The target was the bacterial 50S ribosomal protein L19.

Target sequence: MSLKFTHKDIEFNIGETVKVQYKIKEKDKERLQAFDGIIMAITGRGDNLTFLVVKKATDGISVERIFPVNSPWIDSIKKIRSPKHKVRRSKLYFLRKERARSL

Starting binder, a nanobody numbered sequentially along its chain: QVKLQESGGGLVQPGESLTLSCAVSVRISNIVKNGWYRQAPGKQREMVASIYINGFIFYLDSVKGRFTVSRDNTKNTVKLQMNSLKPEDTAIYYCNARMLEYGKTKDYWGQGTQVTVSS

Here is the predicted structure of the unmutated complex.
């Protein structure tokens, strides 16, 4: 599992909060839709990298979206917030209930 | 293959506590989330708690403050501490592990453990 990816020459890391603007088709037009969340995982390699973005839903449970890094349907990815510490793939931090509040 | 085994379910009175435990048979580096789901008769399975590989935790609002999910990487186990149990918490509880690989998710499930809260 990877710790970072590059999109349009900008590096994105696990734990960063991002806004993903992506295209959706409607019957007679395209429009942009945003998904704001935390990069929780990056998998694959080379041209097949994908990333998982997770946000909190209104009932408190997570909502997930999966994006291929090189998808032509991604219009832009913008950083909102970076984590204080680098996330290491081989070590999981046990986080108690307090961590869910940082979304 | 990831195999999951739940334990710790049972019959309890309202206000009592239970600890569910889930043994994960292998350490797989591409597991991105562990979760606890529940299903009451006639209802759809719902997520109750999840813990992501980077340590972020999410709870269903109706259990927040009462339930605590944790993961022990040394013992390769996932636990759900359930305090202040209510009759509404009666369900079969399932342990879940989610893998993410090449833009595809694969979920692994335990067989479930019954939790019954009666008056």
């Amino acid at each position: 599992m990877s710790l970072k990816f590059t999109h349009k020459d900008i590096e994105f890391n696990i734990g960063e909060t991002v806004k993903v603007q992506y295209k959706i088709k409607e019957k007679d037009k395209e429009r942009l839709q945003a998904f704001d969340g935390i990069i929780m995982a990056i998998t694959g390699r080379g041209d097949n990298l994908t990333f998982l973005v997770v946000k909190k839903a209104t009932d408190g449970i997570s909502v997930e979206r999966i994006f291929p890094v090189n998808s032509p349907w991604i219009d832009s990815i913008k950083k909102i917030r970076s984590p204080k510490h680098k996330v290491r793939r081989s070590k999981l931090y046990f986080l108690r209930k307090e961590r869910a509040r940082s979304l | 293959q990831v195999k999951l085994q739940e334990s710790g379910g049972g019959l309890v009175q309202p206000g009592e506590s239970l600890t569910l435990s889930c043994a994960v048979s292998v350490r797989i580096s591409n597991i991105v989330k562990n979760g606890w789901y529940r299903q009451a008769p006639g209802k759809q399975r719902e997520m109750v708690a999840s813990i992501y590989i980077n340590g972020f935790i999410f709870y269903l609002d109706s259990v927040k403050g009462r339930f605590t999910v944790s993961r022990d990487n040394t013992k390769n186990t996932v636990k759900l501490q359930m305090n202040s149990l209510k009759p509404e918490d009666t369900a079969i509880y399932y342990c879940n592990a989610r893998m993410l690989e090449y833009g595809k998710t694969k979920d692994y499930w335990g067989q479930g453990t019954q939790v019954t809260v009666s008056s």

All structures and effects on binding described here came from computational prediction, not from laboratory measurement.

## Step 1: S50Y

The binder's S50, in CDR2, made only marginal contact with target S62. In the prediction, S50Y appeared detrimental to binding. The variant could not be placed reliably on the target, perhaps because the site had too little room for an aromatic ring. The starting design remained the baseline.

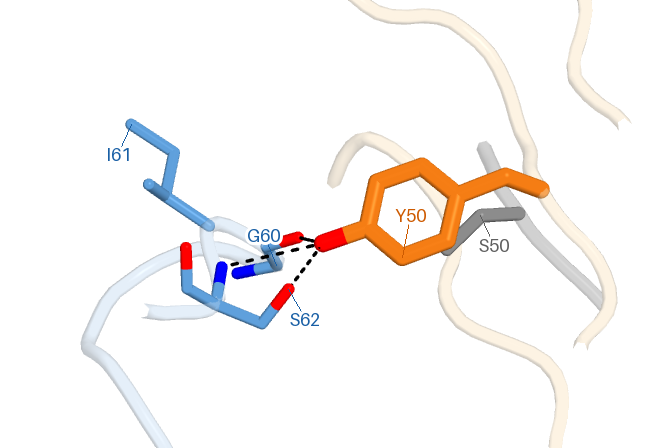
S50Y beside target G60, I61 and S62, with the old side chain in gray, the new one in orange and target residues in blue. The close-ups each come from a single predicted structure, whose polar contacts are dashed; only those that persist from model to model count as bonds in the text.

## Step 2: N54R

The mutation N54R replaced a CDR2 asparagine that lay loosely against target I14, G15, I39, M40 and L92. The predicted outcome was a steep decline in binding, and serial changes continued from the starting design. No dependable complex emerged; these largely nonpolar surroundings probably offered little to compensate a charged group.

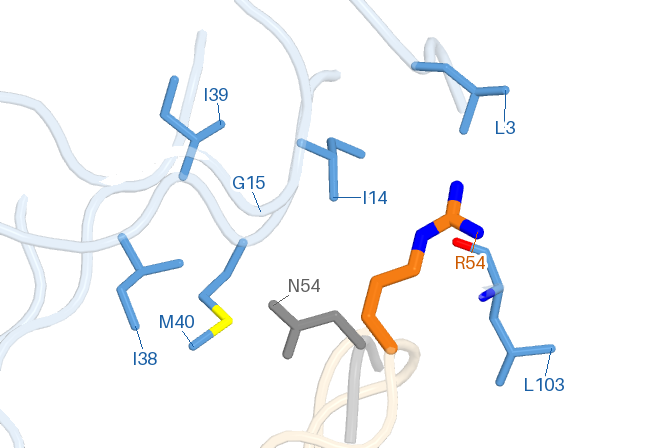
N54R among target L3, I14, G15, I38, I39 and M40.

## Step 3: L100P

In CDR3, L100 rested against target T43 and I66. The modelled interaction of the L100P variant lost much strength against the baseline, and the mutation was discarded. Its binding geometry was uncertain. Proline shortens the nonpolar side chain and constrains the backbone, and either effect could have unsettled the loop.

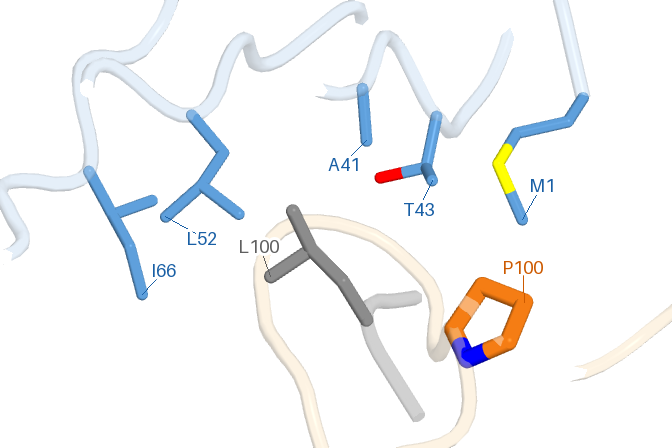
L100P, superimposed on the earlier design's pose, near target T43, L52 and I66.

## Step 4: E101G

The neighbouring CDR3 residue, E101, only grazed target T43. The E101G variant was predicted to bind far more strongly and became the baseline. G101 itself merely brushed target T43 and T50, but the binder's L100 gained contact with target T50, and its Y102 with target P68. The backbone freedom of glycine, or the removal of the acidic side chain, may have let the loop settle closer.

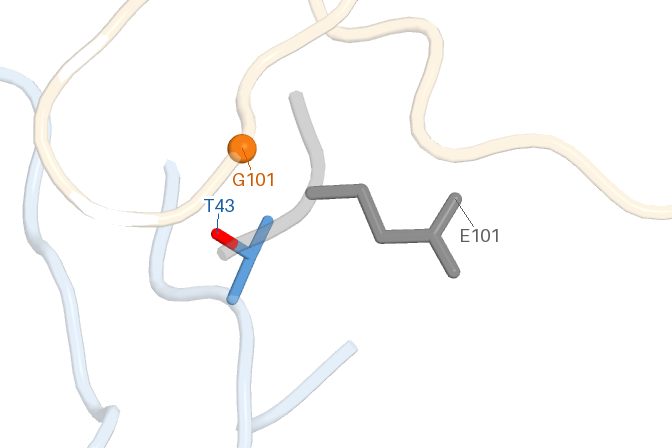
E101G beside target T43.

## Step 5: G103Y

G103, also in CDR3, formed a backbone hydrogen bond with target T50. The computed effect of G103Y was to reduce binding sharply, so glycine stayed. The model found no convincing arrangement for the variant, suggesting that so close an approach of the backbone left little space for a side chain.

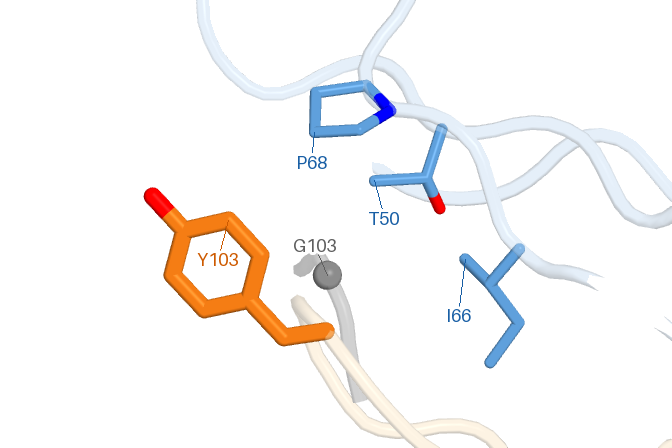
G103Y near target T50, I66 and P68.

## Step 6: N30W

The CDR1 residue N30 had only fleeting contact with target M1. With N30W, binding was expected to be much poorer, and the baseline was unchanged. The variant had no well-defined position on the target. Tryptophan's bulk may have interfered, but the sparse original contact did not explain so large an effect.

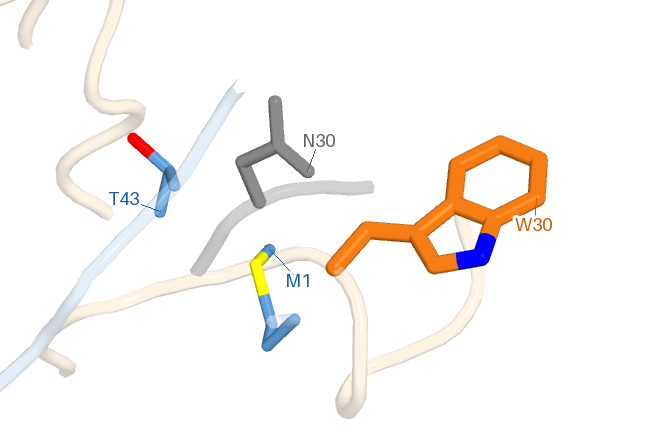
N30W near target M1 and T43.

## Step 7: I53D

I53, in CDR2, lay against target M1. In the model, I53D appeared highly detrimental to binding and was not kept. No trustworthy complex was obtained. A carboxylate is a poor partner for a methionine side chain, so the loss of nonpolar contact was a plausible cause.

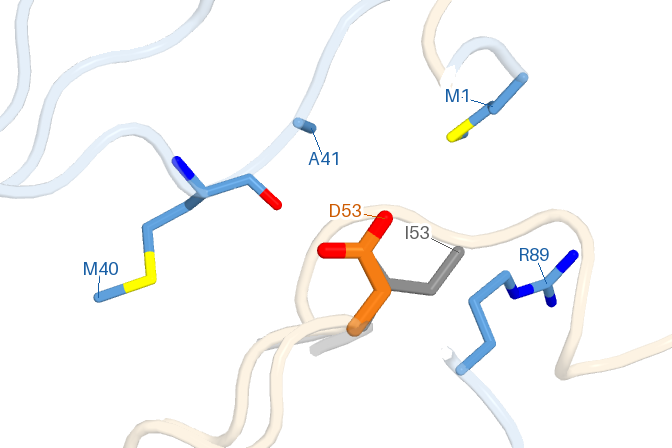
I53D, overlaid on the earlier design's pose, with target M1, M40, A41 and R89.

## Step 8: Y59T/Y102W

The pair Y59T/Y102W altered a CDR2 tyrosine that skimmed target D59, G60 and I61, and a CDR3 tyrosine seated against target N48 and P68. The predicted outcome was a large decline, and both mutations were dropped. The variant's placement was unresolved. The smaller threonine may have supported CDR2 less well, or the larger tryptophan may have crowded its site, but their effects could not be separated.

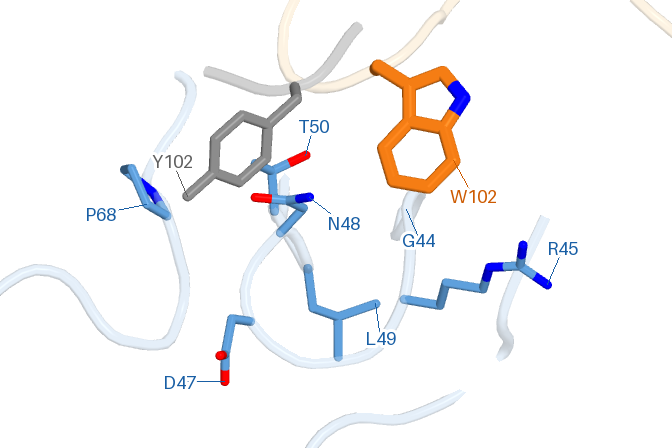
Y102W near target N48, T50 and P68.

## Step 9: L100T

In the baseline, the binder's L100 touched target T43, T50 and I66. The computed interaction of the L100T variant was far weaker, and leucine was retained. Again, no reliable complex formed. Threonine constrains the backbone less than proline does, so the two results together pointed to a need for leucine's nonpolar reach.

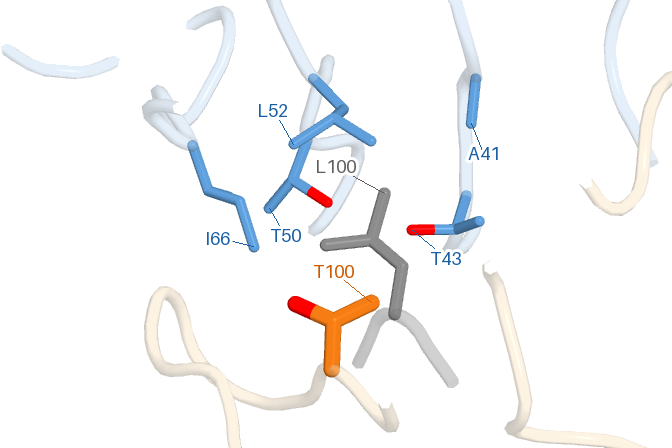
L100T among target T43, T50, L52 and I66.

## Step 10: T105R

The CDR3 residue T105 leaned on target I66. The T105R variant was expected to bind much more weakly than the baseline and was set aside. It could not be positioned with confidence. A long, charged side chain was presumably a poor substitute for a compact one beside the target's isoleucine.

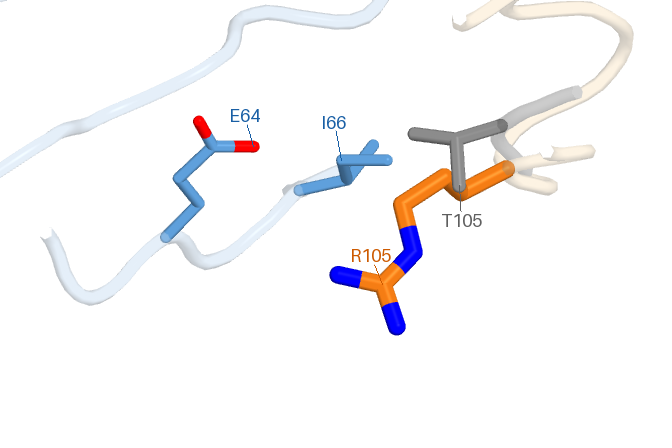
T105R near target E64 and I66.

## Step 11: F58H/G103V

F58H/G103V changed the CDR2 phenylalanine that covered target M40, V54, K56, I61 and S62, together with the CDR3 glycine hydrogen-bonded to target T50. The modelled effect was to reduce binding greatly, and neither mutation was adopted. The model settled on no clear complex. Valine may have obstructed the backbone approach, as proposed for tyrosine, while the more polar histidine may have weakened packing; neither was tested alone.

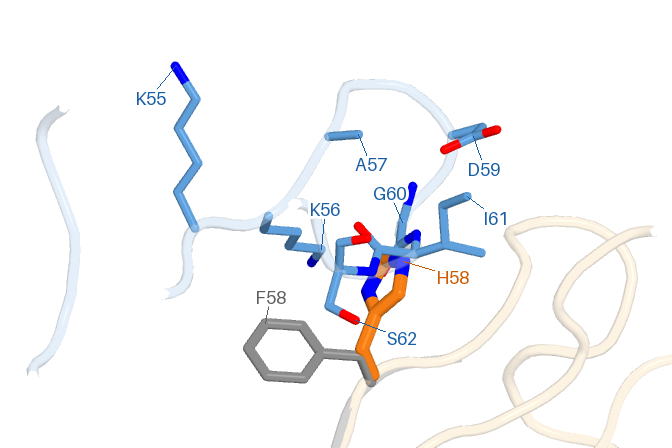
F58H, superimposed on the earlier design's pose, near target K56, I61 and S62.

## Step 12: N54F

By this point, the binder's N54 sat against target M40 and L92. With N54F, binding was predicted to be better, and the variant became the baseline. The new ring reached target M1, L3, I14, V87, K91 and L92. This mostly hydrophobic patch probably favored a broad nonpolar side chain, consistent with the earlier result for arginine.

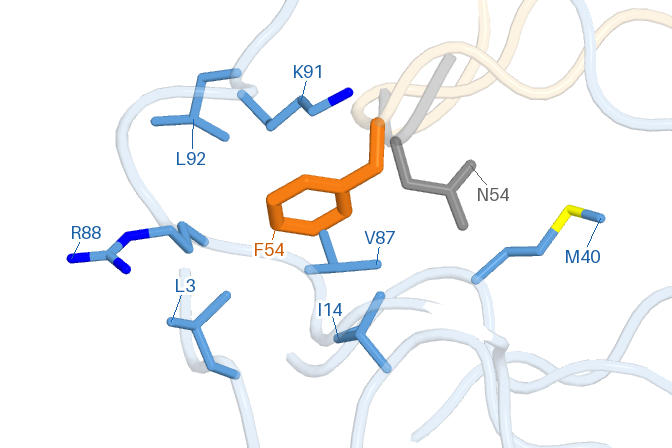
N54F among target L3, I14, V87, K91 and L92.

## Step 13: Y52R/L100W

The binder's Y52, in CDR2, contacted target M40, L52 and V54 and hydrogen-bonded to target S62 and E64. Its L100 lay against target T43, T50 and I66, with a backbone hydrogen bond to T43. In the prediction, Y52R/L100W appeared severely detrimental, and the baseline stood. No credible binding mode remained. Loss of the tyrosine ring, crowding by tryptophan, or both could have been responsible.

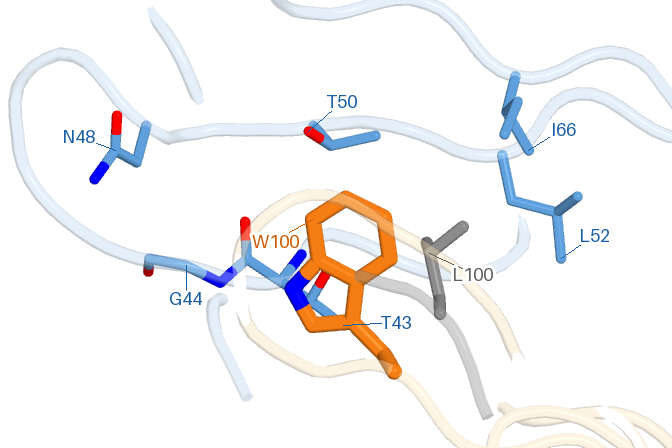
L100W, overlaid on the earlier design's pose, with target T43, T50, L52 and I66.

## Step 14: K104R

K104R exchanged one basic residue for another at a CDR3 position that hardly reached target I66. The predicted outcome was essentially no change in binding, and lysine was kept. Arginine made the same faint contact, suggesting that this side chain contributed little to the interface.

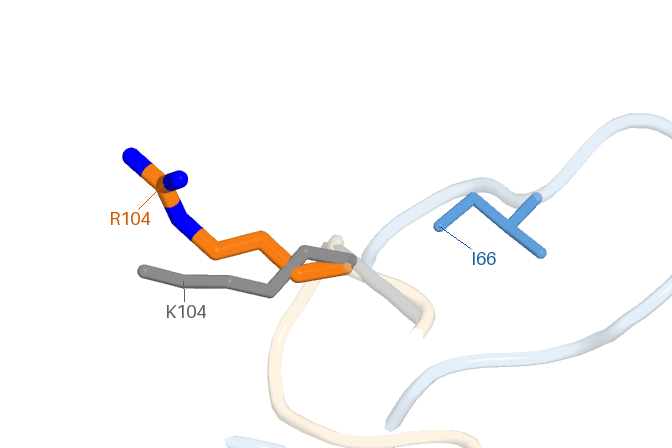
K104R beside target I66.

## Step 15: R98K

R98, in CDR3, formed a salt bridge with target E64. The modelled interaction of the R98K variant kept roughly the strength of the baseline, which was not replaced. Lysine preserved the salt bridge and also lay against the glutamate, so either positive side chain seemed adequate here.

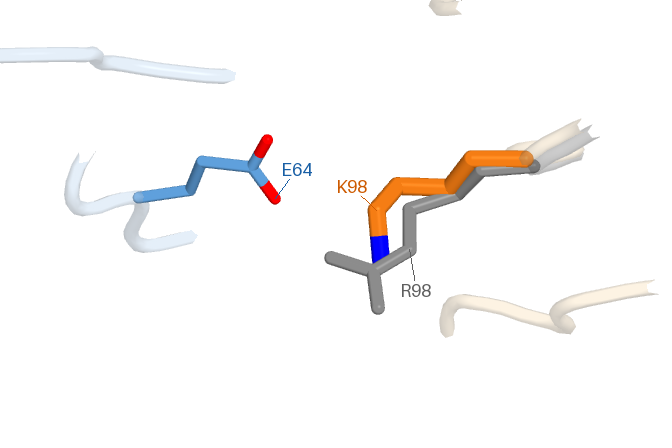
R98K beside target E64.

## Step 16: Y52V/F58D

Y52V/F58D removed two aromatic side chains from CDR2. Both had contacted target M40, V54 and S62; the binder's Y52 also touched target L52 and hydrogen-bonded to S62 and E64, while its F58 reached target K56, I61 and L103. The variant was expected to bind far more weakly and was rejected. Its orientation on the target was indeterminate. Much nonpolar surface and the tyrosine hydroxyl had been lost, although neither mutation could be blamed individually.

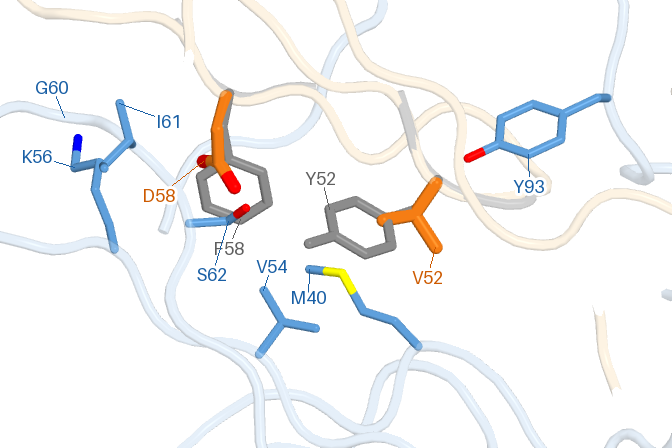
Y52V/F58D, superimposed on the earlier design's pose, near target M40, V54, K56, I61 and S62.

## Step 17: I28L/K33R

In CDR1, I28 had no persistent target contact, whereas K33 formed a salt bridge with target E64. The computed effect of I28L/K33R was to boost binding, and both mutations entered the baseline. L28 still lacked a steady contact, R33 maintained the salt bridge, and the binder's F54 lost contact with target M1. These contacts did not explain the gain. Arginine may have paired better with the carboxylate, or leucine may have adjusted the loop, but neither was isolated.

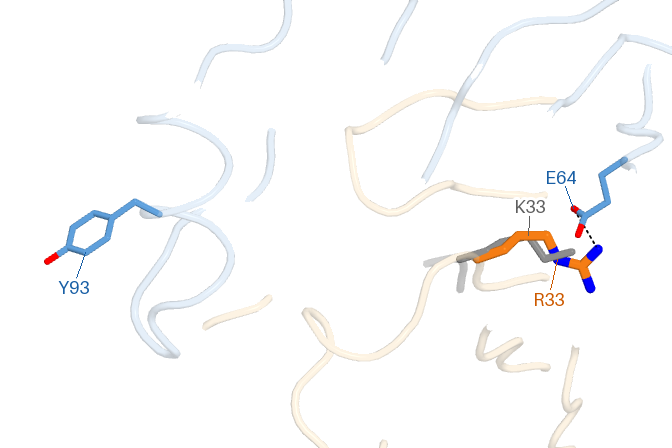
K33R near target E64 and Y93.

## Step 18: L100K

The binder's L100 still rested on target T43, T50 and I66. With L100K, binding was predicted to be much poorer, and the mutation was not carried forward. No secure placement was found. Lysine has ample length but is unbranched and charged, suggesting that this site needed leucine's shape and nonpolar character as well as its reach.

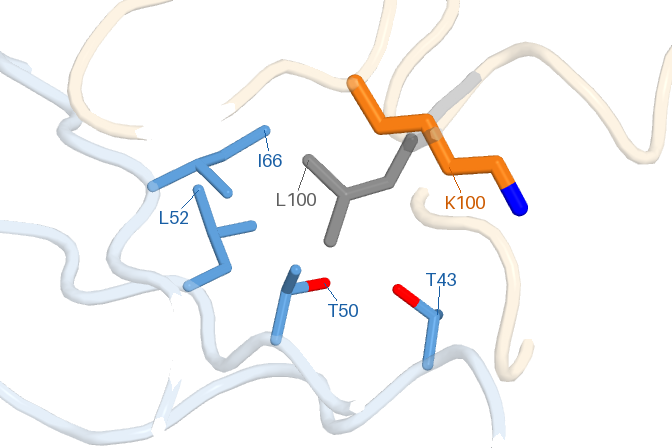
L100K among target T43, T50, L52 and I66.

## Step 19: F54L

The binder's F54 now contacted target L3, I14, V87, L92 and L95. In the model, F54L appeared detrimental to binding, so phenylalanine remained. Leucine engaged only target I14 and M40, and the binder's F58 lost its contact with M40. Hydrophobicity alone was apparently insufficient, with the larger ring needed to span the patch.

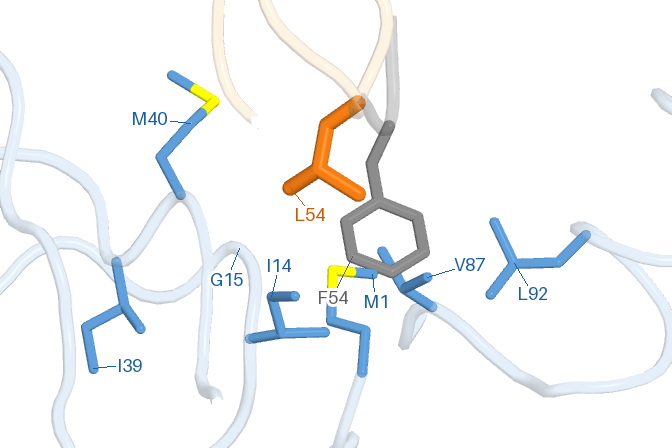
F54L among target I14, M40, V87 and L92.

## The final design and the target's preferences

The best design overall carried I28L/K33R/N54F/E101G. It had a confidently modelled interface and was predicted to bind far better than the starting nanobody.

Final sequence: QVKLQESGGGLVQPGESLTLSCAVSVRLSNIVRNGWYRQAPGKQREMVASIYIFGFIFYLDSVKGRFTVSRDNTKNTVKLQMNSLKPEDTAIYYCNARMLGYGKTKDYWGQGTQVTVSS

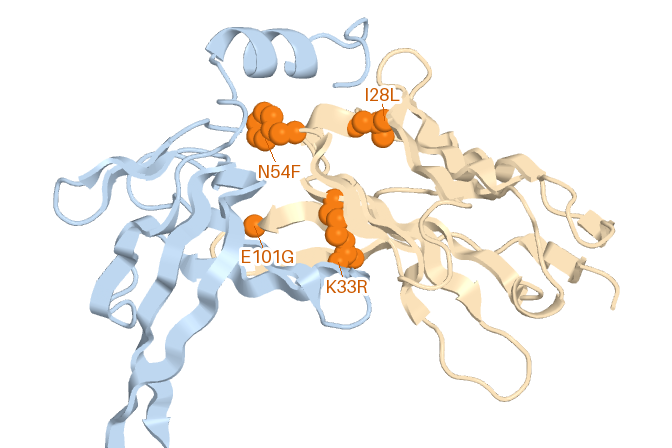
The final complex, with the target in pale blue, the binder in pale orange and the side chains that differ from the start as orange spheres.

The predictions favored an aromatic CDR2. Binder Y52 and F58 covered the target strands around M40, V54 and S62, with Y52 also hydrogen-bonding to target S62 and E64, although both were only ever mutated alongside another residue. At binder position 54, phenylalanine suited the hydrophobic patch of target L3, I14, V87, L92 and L95 better than leucine or asparagine did. The model also preferred nonpolar I53 against target M1, and the small S50, which hydrogen-bonded to target S62 in the final complex.

Target E64 was met by positive side chains at binder positions 33 and 98, with arginine and lysine about equivalent at 98. In CDR3, the predictions favored leucine at 100 against target T43, T50 and I66, a compact threonine at 105, and glycine at both 101 and 103, which probably let the loop lie close to the target.

The predictions argued against introducing charge at binder positions 53, 54, 100 and 105, adding bulk at 30, 50 and 103, and replacing L100 with any of the alternatives tried.